# Fitting a nanobody to the strands of a sigma 54 modulation protein

The site poses a problem of mixed chemistry. Its strands display leucines and a valine among glutamines, serines, arginines and a glutamate, so a binder must cover greasy surface without stranding polar groups. The target is a sigma 54 modulation protein / S30EA ribosomal protein from an unclassified Candidatus Accumulibacter, possibly just one domain of it. Every structure here is predicted, and every binding outcome is computed from those structures rather than measured.

Target: MRMKIQIQIQVISLPRAAALRRHASAQIKAALLRFPDIVESVSVQLSDITGPDRGGVDKLCRTVIRFRHSALWLIEELGSDMHQVIDRAANRVQECVSRQASCRPT

Starting nanobody: QVQLQESGGGLVQPGGSLRLSCAASGSIGNLYYTGWYRQTPGNQRELVATILADGRTAYADSLKGRFTISRENAENTVYLQMNSLKPEDTAIYYCKYETLVGFVFVKDYWGQGTQVTVSS

A model of the two together, with the target as the first chain:
């Protein structure tokens, strides 16, 4: 029996939140595609940690993965472009999930 | 259920130093710190410094080099070392904690604030 993965995405004080939500959702879903049965939930928080009009390395993506058989995992990515930050986070999610699928205890 | 204890503020002369601390207690299970903010009269709170779970830090551009954020995980305490203080650093300084509820970051806690006054 395949259980549904809960995915929640929170955008804090960033413009174009709907577009960012859609991009993050697509990237996370792609990252989970090959191992749908080991992840219970994924939450993503997207924020600008220095505030608008500051520029620089200030876009944060915090991703929490809850596996059905292990503890929570936190993945944080920081950068200047939120789309690139999201893409890097999704790649790390895919790597994390693949590793857990290979080493899952019985 | 989370209780925050801020300390370390006060009156200091220009060029002086202060170390702020913010300790969290109570139901602090998956509590995560995000950093320090400050507020001057008539203005919104602004970020001063943040520290990530993996230890990476970020600072407001104008403050980098004078202020250092650090964390003591064993005591759930975050520090802000403030050096070379200037009159424009006069503000109420707040720590902000984020807490994980279930699998999301859903609740922000703010400390009560500690006054830092830099004047001769």
């Amino acid at each position: 029996m395949r259980m549904k993965i809960q995915i929640q995405i929170q955008v804090i004080s960033l413009p174009r939140a709907a577009a960012l939500r859609r991009h993050a959702s697509a990237q996370i879903k792609a990252a989970l595609l090959r191992f749908p049965d080991i992840v219970e939930s994924v939450s993503v928080q997207l924020s600008d940690i220095t505030g608008p009009d500051r520029g620089g390395v200030d876009k944060l993506c915090r991703t929490v993965i809850r596996f059905r058989h292990s503890a929570l995992w936190l993945i944080e990515e920081l950068g200047s472009d939120m789309h690139q930050v999201i893409d890097r986070a999704a790649n790390r999610v895919q790597e994390c999930v693949s590793r857990q699928a290979s080493c899952r205890p019985t | 259920q989370v209780q925050l204890q801020e300390s370390g503020g006060g009156l200091v002369q220009p060029g002086g130093s202060l170390r702020l601390s913010c300790a969290a207690s109570g139901s602090i299970g998956n509590l995560y710190y995000t950093g320090w903010y400050r507020q001057t009269p008539g203005n919104q709170r602004e970020l001063v410094a943040t520290i990530l779970a993996d230890g990476r830090t970020a600072y407001a551009d104008s403050l980098k080099g004078r202020f250092t954020i650090s964390r003591e995980n064993a005591e759930n305490t975050v520090y802000l070392q403030m050096n070379s203080l200037k009159p424009e650093d006069t503000a109420i300084y707040y720590c902000k904690y984020e807490t994980l509820v279930g699998f999301v970051f859903v609740k922000d806690y703010w400390g009560q604030g500690t006054q830092v006054t830099v004047s001769s």

Numbering is sequential along each chain, not an antibody scheme. Replaced residues belong to the binder, and the partners they contact belong to the target. Each candidate is built on, and compared with, the best design so far.

## Leucine 52 to isoleucine, tyrosine 59 to arginine, phenylalanine 105 to tyrosine

In CDR2, Leu52 rests against the target's Leu60, Glu76 and Leu78, while Tyr59 grazes Thr50. In CDR3, Phe105 covers Gln45, Arg62, Val64 and Leu74. Predicted affinity is far lower, and the starting design stays. No reliable pose emerges, so the cause is unclear.

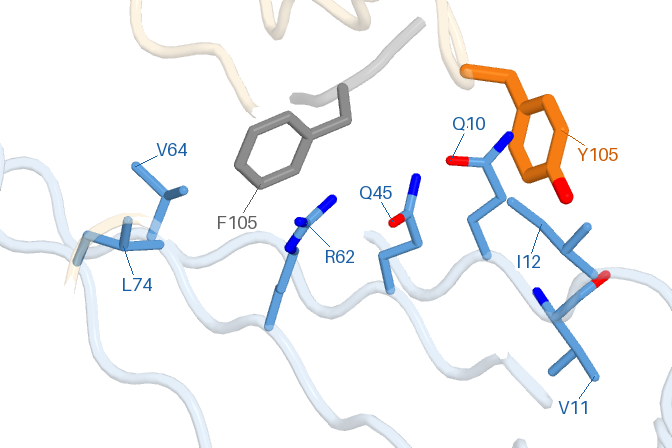
Phenylalanine 105 to tyrosine, overlaid on the earlier pose near Gln45, Arg62, Val64 and Leu74, with the old side chain gray, the new one orange and target residues blue. In every panel, a dashed line is a polar contact in that particular model; the text goes by what most predictions agree on, which may be fewer bonds.

## Tyrosine 33 to tryptophan, glycine 102 to arginine, valine 106 to phenylalanine

Tyr33 in CDR1 only brushes Arg62, Gly102 brushes Arg66, and Val106 has no steady partner. This candidate comes out ahead in the prediction and becomes the best design so far.

The pose shifts. Trp33 lies against Arg62, Val64 and Leu74 and hydrogen-bonds to Glu76, while Phe106 spreads over Gln10, Ser43, Val44, Gln45 and Arg62. Arg102 makes no lasting contact. The larger rings probably cover surface that was underused, though their shares cannot be separated.

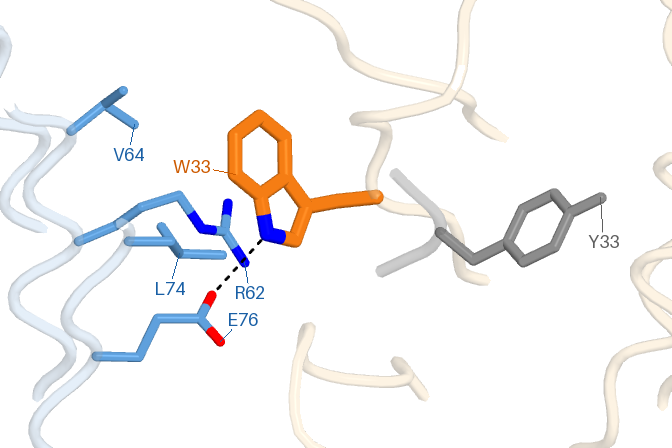
Tyrosine 33 to tryptophan, with target Arg62, Val64, Leu74 and Glu76.

## Tryptophan 33 to tyrosine, valine 104 to alanine, phenylalanine 106 to methionine

Trp33 and Phe106 hold the patches just described, and Val104 touches Gln8 and makes a backbone hydrogen bond to Ser43. These replacements are expected to reduce affinity sharply and are dropped.

In a shifted pose, Tyr33 keeps only Arg62, Met106 skims Arg62 and Val64, and Ala104 moves to Val64 without the Ser43 bond. Lost coverage is the likely cost.

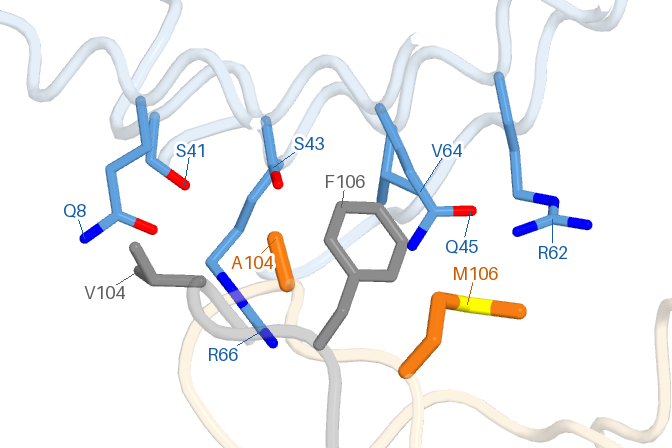
Phenylalanine 106 to methionine and valine 104 to alanine, with target Gln8, Ser43, Arg62 and Val64.

## Leucine 52 to serine, phenylalanine 103 to leucine

Leu52 sits on Leu60, Glu76 and Leu78, and Phe103 on Arg66 and Leu72. The candidate is a much poorer predicted binder and is set aside. It has no dependable pose. Serine would remove nonpolar cover from the target's leucines, but that explanation is conjecture.

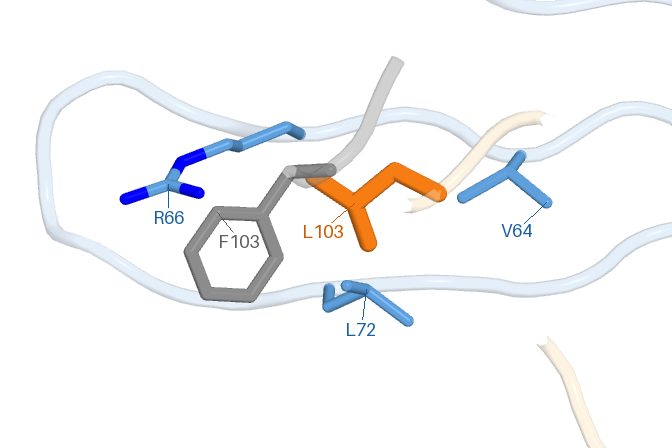
Phenylalanine 103 to leucine, with target Val64, Arg66 and Leu72.

## Alanine 53 to serine, leucine 100 to phenylalanine, phenylalanine 106 to proline

Ala53 touches Leu74 and bonds through its backbone to Glu76, Leu100 meets Val64, and Phe106 spans the patch around Gln45. This combination underperforms badly in silico and is discarded. The model cannot place it with confidence. Proline both removes a broad ring and constrains the backbone, which may contribute.

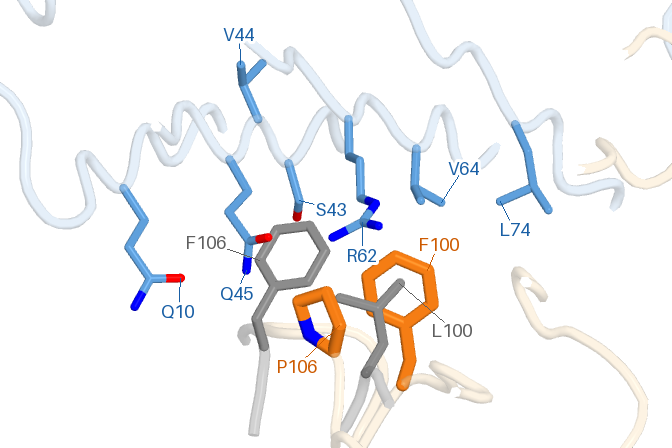
Phenylalanine 106 to proline and leucine 100 to phenylalanine, with target Ser43, Gln45, Arg62 and Val64.

## Tryptophan 33 to tyrosine, tyrosine 59 to glutamate

Trp33 links Arg62, Val64, Leu74 and Glu76, whereas Tyr59 hardly reaches Thr50. Predicted affinity is lower, so neither replacement stays. Tyr33 again retains only Arg62, and Glu59 finds no partner. The indole's breadth and hydrogen-bond donor seem to suit this spot, although the added charge could also matter.

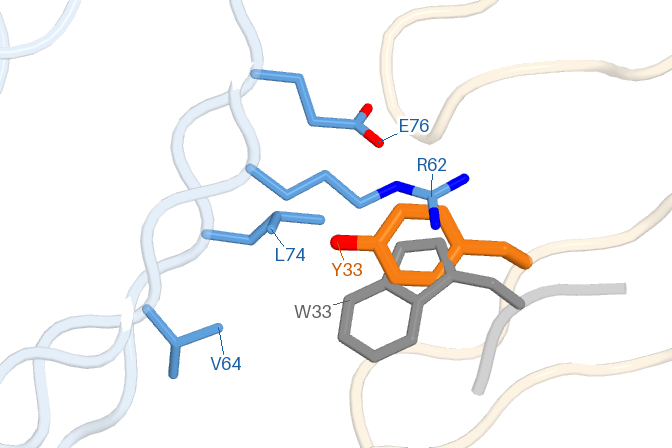
Tryptophan 33 to tyrosine, with target Arg62, Val64, Leu74 and Glu76.

## Aspartate 54 to serine, alanine 58 to isoleucine

In CDR2, Asp54 sits near the like-charged Glu76, and Ala58 just reaches Ile49. The pair is expected to enhance affinity and is carried forward.

Ser54 lightly touches Glu76, and Ile58 nestles against Ile49 and Leu78. Relieved repulsion and new hydrophobic packing plausibly outweigh a lost hydrogen bond from the binder's Arg56 to the Glu76 backbone.

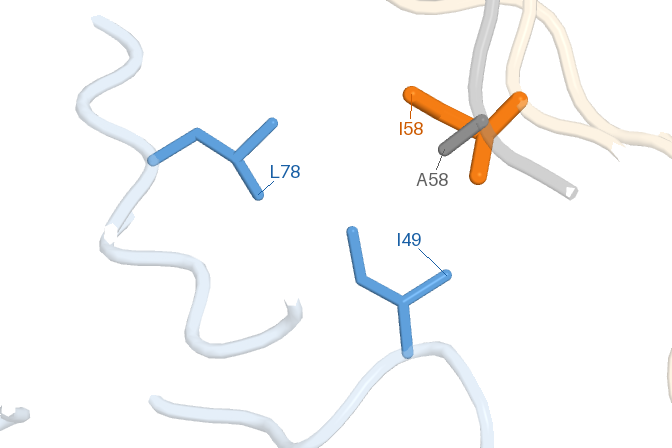
Alanine 58 to isoleucine, with target Ile49 and Leu78.

## Phenylalanine 103 to isoleucine, valine 104 to proline, phenylalanine 106 to isoleucine

Phe103 leans on Arg66, Val104 touches Gln6 and Gln8 and bonds to Ser43, and Phe106 covers Ser43, Val44, Gln45 and Arg62. The candidate comes out behind in the prediction and is not kept.

Ile103 leaves Arg66, Ile106 holds only Gln45, and the Ser43 bond disappears with proline, which has no backbone NH. CDR3 apparently fits the strands less closely.

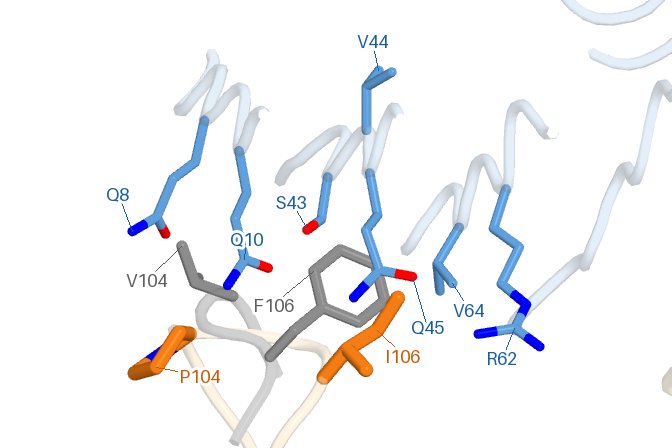
Phenylalanine 106 to isoleucine and valine 104 to proline, with target Gln8, Ser43, Gln45 and Arg62.

## Phenylalanine 105 to tyrosine, phenylalanine 106 to isoleucine

Phe105 now rests on Gln8, and Phe106 on Ser43 through Gln45 and Arg62. The result is a poorer predicted binder, and both phenylalanines stay.

Tyr105 moves to Gln10. Ile106 gains a backbone bond to Gln10 but gives up Ser43 and Val44, and the binder's Glu98 loses its hydrogen bond to Gln45. The new bond seemingly fails to repay those losses.

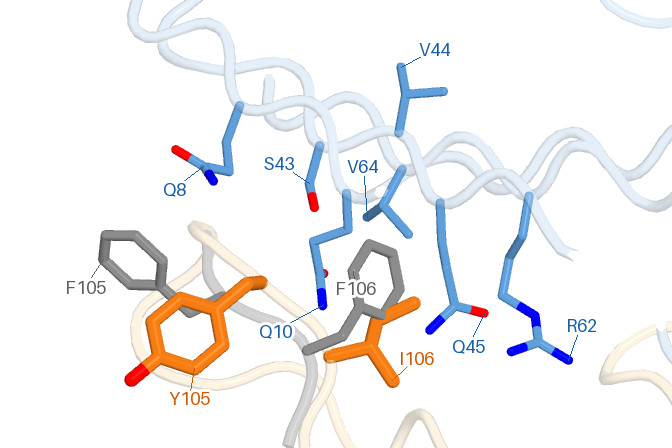
Phenylalanine 106 to isoleucine and phenylalanine 105 to tyrosine, with target Gln8, Gln10, Ser43 and Gln45.

## Leucine 52 to arginine, alanine 53 to glycine, phenylalanine 105 to tyrosine

Leu52 contacts Leu60 and Glu76, Ala53 contacts Leu74 and Glu76, and Phe105 contacts Gln8. Predicted affinity falls steeply, and the candidate is dropped. Its pose is too uncertain to interpret, as with both earlier candidates that replace Leu52, though none replaces it alone.

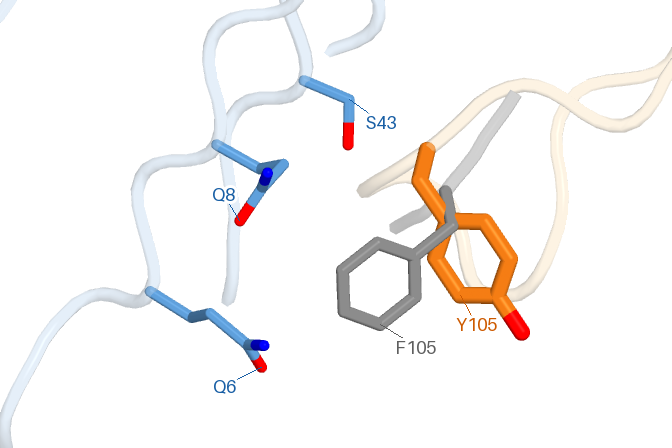
Phenylalanine 105 to tyrosine, overlaid on the earlier pose, with target Gln6, Gln8 and Ser43.

## Phenylalanine 103 to glutamine, phenylalanine 106 to isoleucine

Phe103 lies along Arg66, and Phe106 covers the patch around Gln45. This pair underperforms in silico and is not retained.

Gln103 keeps Arg66 and adds a hydrogen bond to it, but Ile106 holds only Gln45, and the binder's Leu31 and Trp33 lose Val64. Isoleucine probably covers too little here, as in both earlier candidates carrying it.

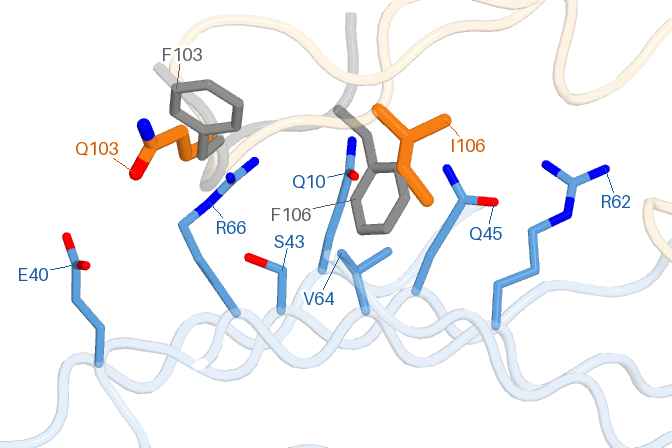
Phenylalanine 106 to isoleucine and phenylalanine 103 to glutamine, with target Ser43, Gln45, Arg62 and Arg66.

## Threonine 34 to asparagine, phenylalanine 103 to leucine

Thr34 in CDR1 has no steady partner, and Phe103 rests on Arg66. The candidate outperforms the best design so far in silico and takes its place.

Leu103 still lies against Arg66 and adds a backbone hydrogen bond, perhaps because a smaller side chain lets the loop settle. Asn34 makes no steady contact, but could act indirectly. Since Leu103 is tolerated here, suspicion for its earlier poor showing falls on the accompanying Ser52.

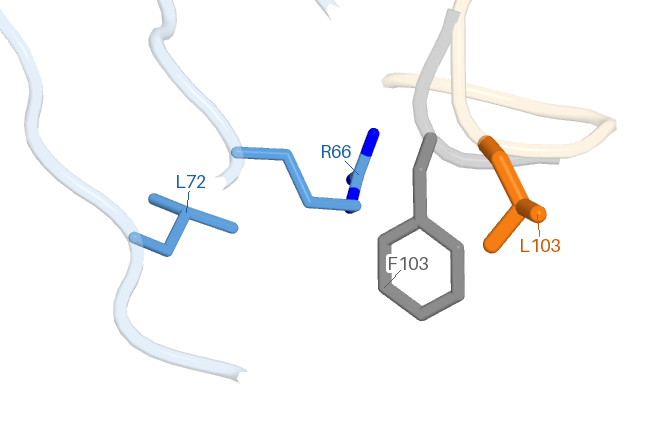
Phenylalanine 103 to leucine, with target Arg66 and Leu72.

## Leucine 31 to isoleucine, valine 104 to glycine, aspartate 108 to glutamate

Leu31 in CDR1 touches Val64, Val104 touches Gln6 and bonds to Ser43, and Asp108 has no regular contact. These replacements are expected to reduce affinity and are left behind.

Ile31 moves to Leu72, Gly104 keeps the bond but loses Gln6, and Glu108 stays unengaged. The binder's Phe105 and Phe106 also lose Gln8 and Arg62 respectively, suggesting a looser CDR3 despite gains elsewhere.

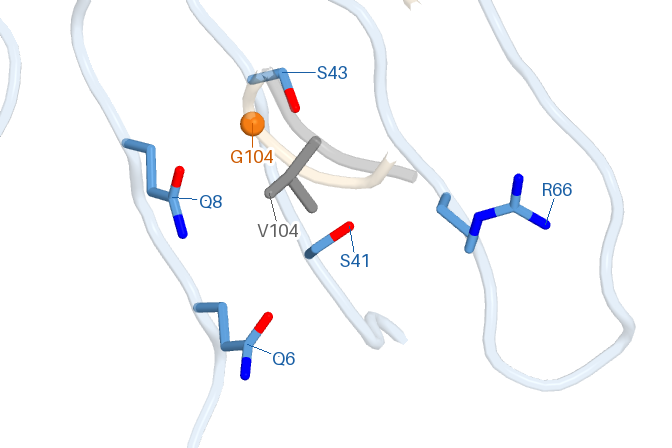
Valine 104 to glycine, with target Gln6, Gln8 and Ser43.

## Serine 54 to histidine, isoleucine 58 to glycine, leucine 103 to isoleucine

Ser54 skims Glu76, Ile58 sits against Ile49 and Leu78, and Leu103 holds Arg66. The candidate falls far behind in the prediction and is discarded. There is no trustworthy pose to explain why, although glycine cannot supply the hydrophobic contact that Ile58 makes.

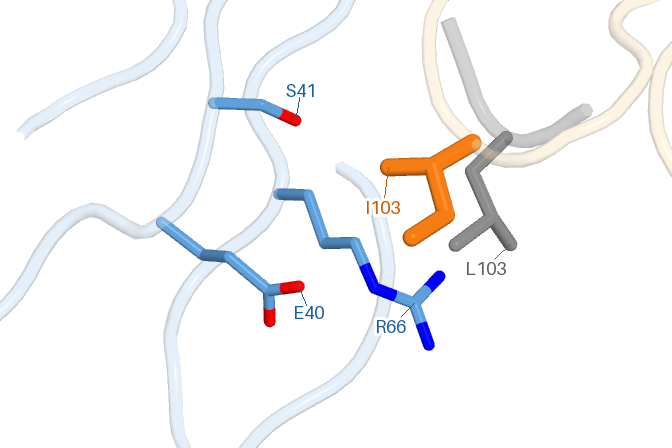
Leucine 103 to isoleucine, with target Glu40, Ser41 and Arg66.

## Leucine 31 to isoleucine, leucine 100 to valine, phenylalanine 105 to glutamate

Both leucines converge on Val64, and Phe105 lies on Gln8. Predicted affinity is much lower, leaving the best design so far unchanged. Ile31 turns to Leu72 and Leu74, Val100 keeps Val64, and Glu105 merely grazes Ser43. Either the altered packing or the new charge could be responsible.

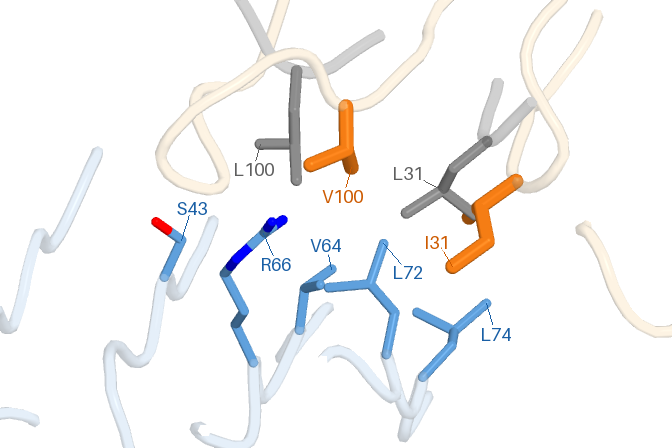
Leucine 31 to isoleucine and leucine 100 to valine, with target Val64, Leu72 and Leu74.

## Leucine 31 to isoleucine, leucine 100 to valine

The same two leucines on Val64 are replaced, this time with Phe105 intact. This is a far poorer predicted binder than the best design so far, and it is dropped.

Ile31 goes to Leu72, and Val100 scarcely reaches Val64. The pair therefore suffices for a large predicted loss without Glu105, probably because these β-branched side chains cover Val64 less well.

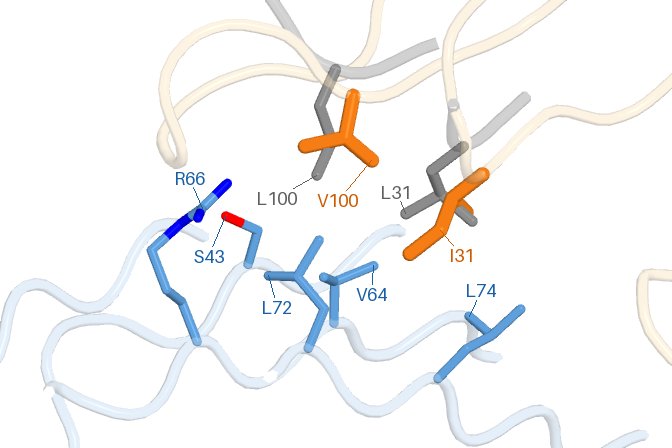
Leucine 31 to isoleucine and leucine 100 to valine, with target Ser43, Val64 and Leu72.

## The resulting design

The best design overall is the candidate that introduces Asn34 and Leu103, and it inherits Trp33, Ser54, Ile58, Arg102 and Phe106. Its interface is confidently modelled, and its predicted affinity is far higher than at the start.

Final nanobody: QVQLQESGGGLVQPGGSLRLSCAASGSIGNLYWNGWYRQTPGNQRELVATILASGRTIYADSLKGRFTISRENAENTVYLQMNSLKPEDTAIYYCKYETLVRLVFFKDYWGQGTQVTVSS

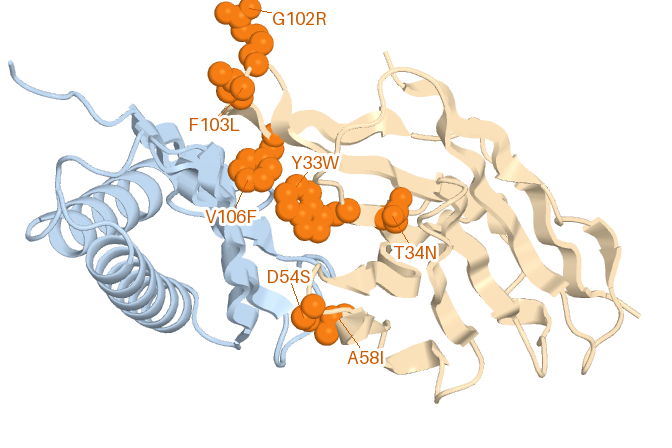
The final complex, with the target pale blue, the binder pale orange and side chains that differ from the start as orange spheres.

## What this target wants

The predictions favor broad aromatic rings on either side of the target's Arg62: binder Trp33 reaching Leu74 and Glu76, and Phe106 covering Ser43 through Gln45. They favor leucines at binder positions 31 and 100 over Val64, and Ile58 against Ile49 and Leu78, beside framework Leu47 on Ile49 and Thr50. Near the target's Glu76, they favor keeping Leu52 and placing a small neutral residue at 54.

Polar anchors complete the modelled interface. Binder Glu98 pairs with Arg62 and Gln45, and the backbones of Ala53, Leu103 and Val104 bond to Glu76, Arg66 and Ser43 respectively. Val104 and Phe105 also cover the target's Gln6 and Gln8.

The predictions argue against smaller side chains at 33, 58, 104 or 106, β-branching at 31 and 100, an acid beside Glu76, and replacing Leu52 or Phe105. Because replacements always come in groups, these preferences are inferences rather than isolated effects.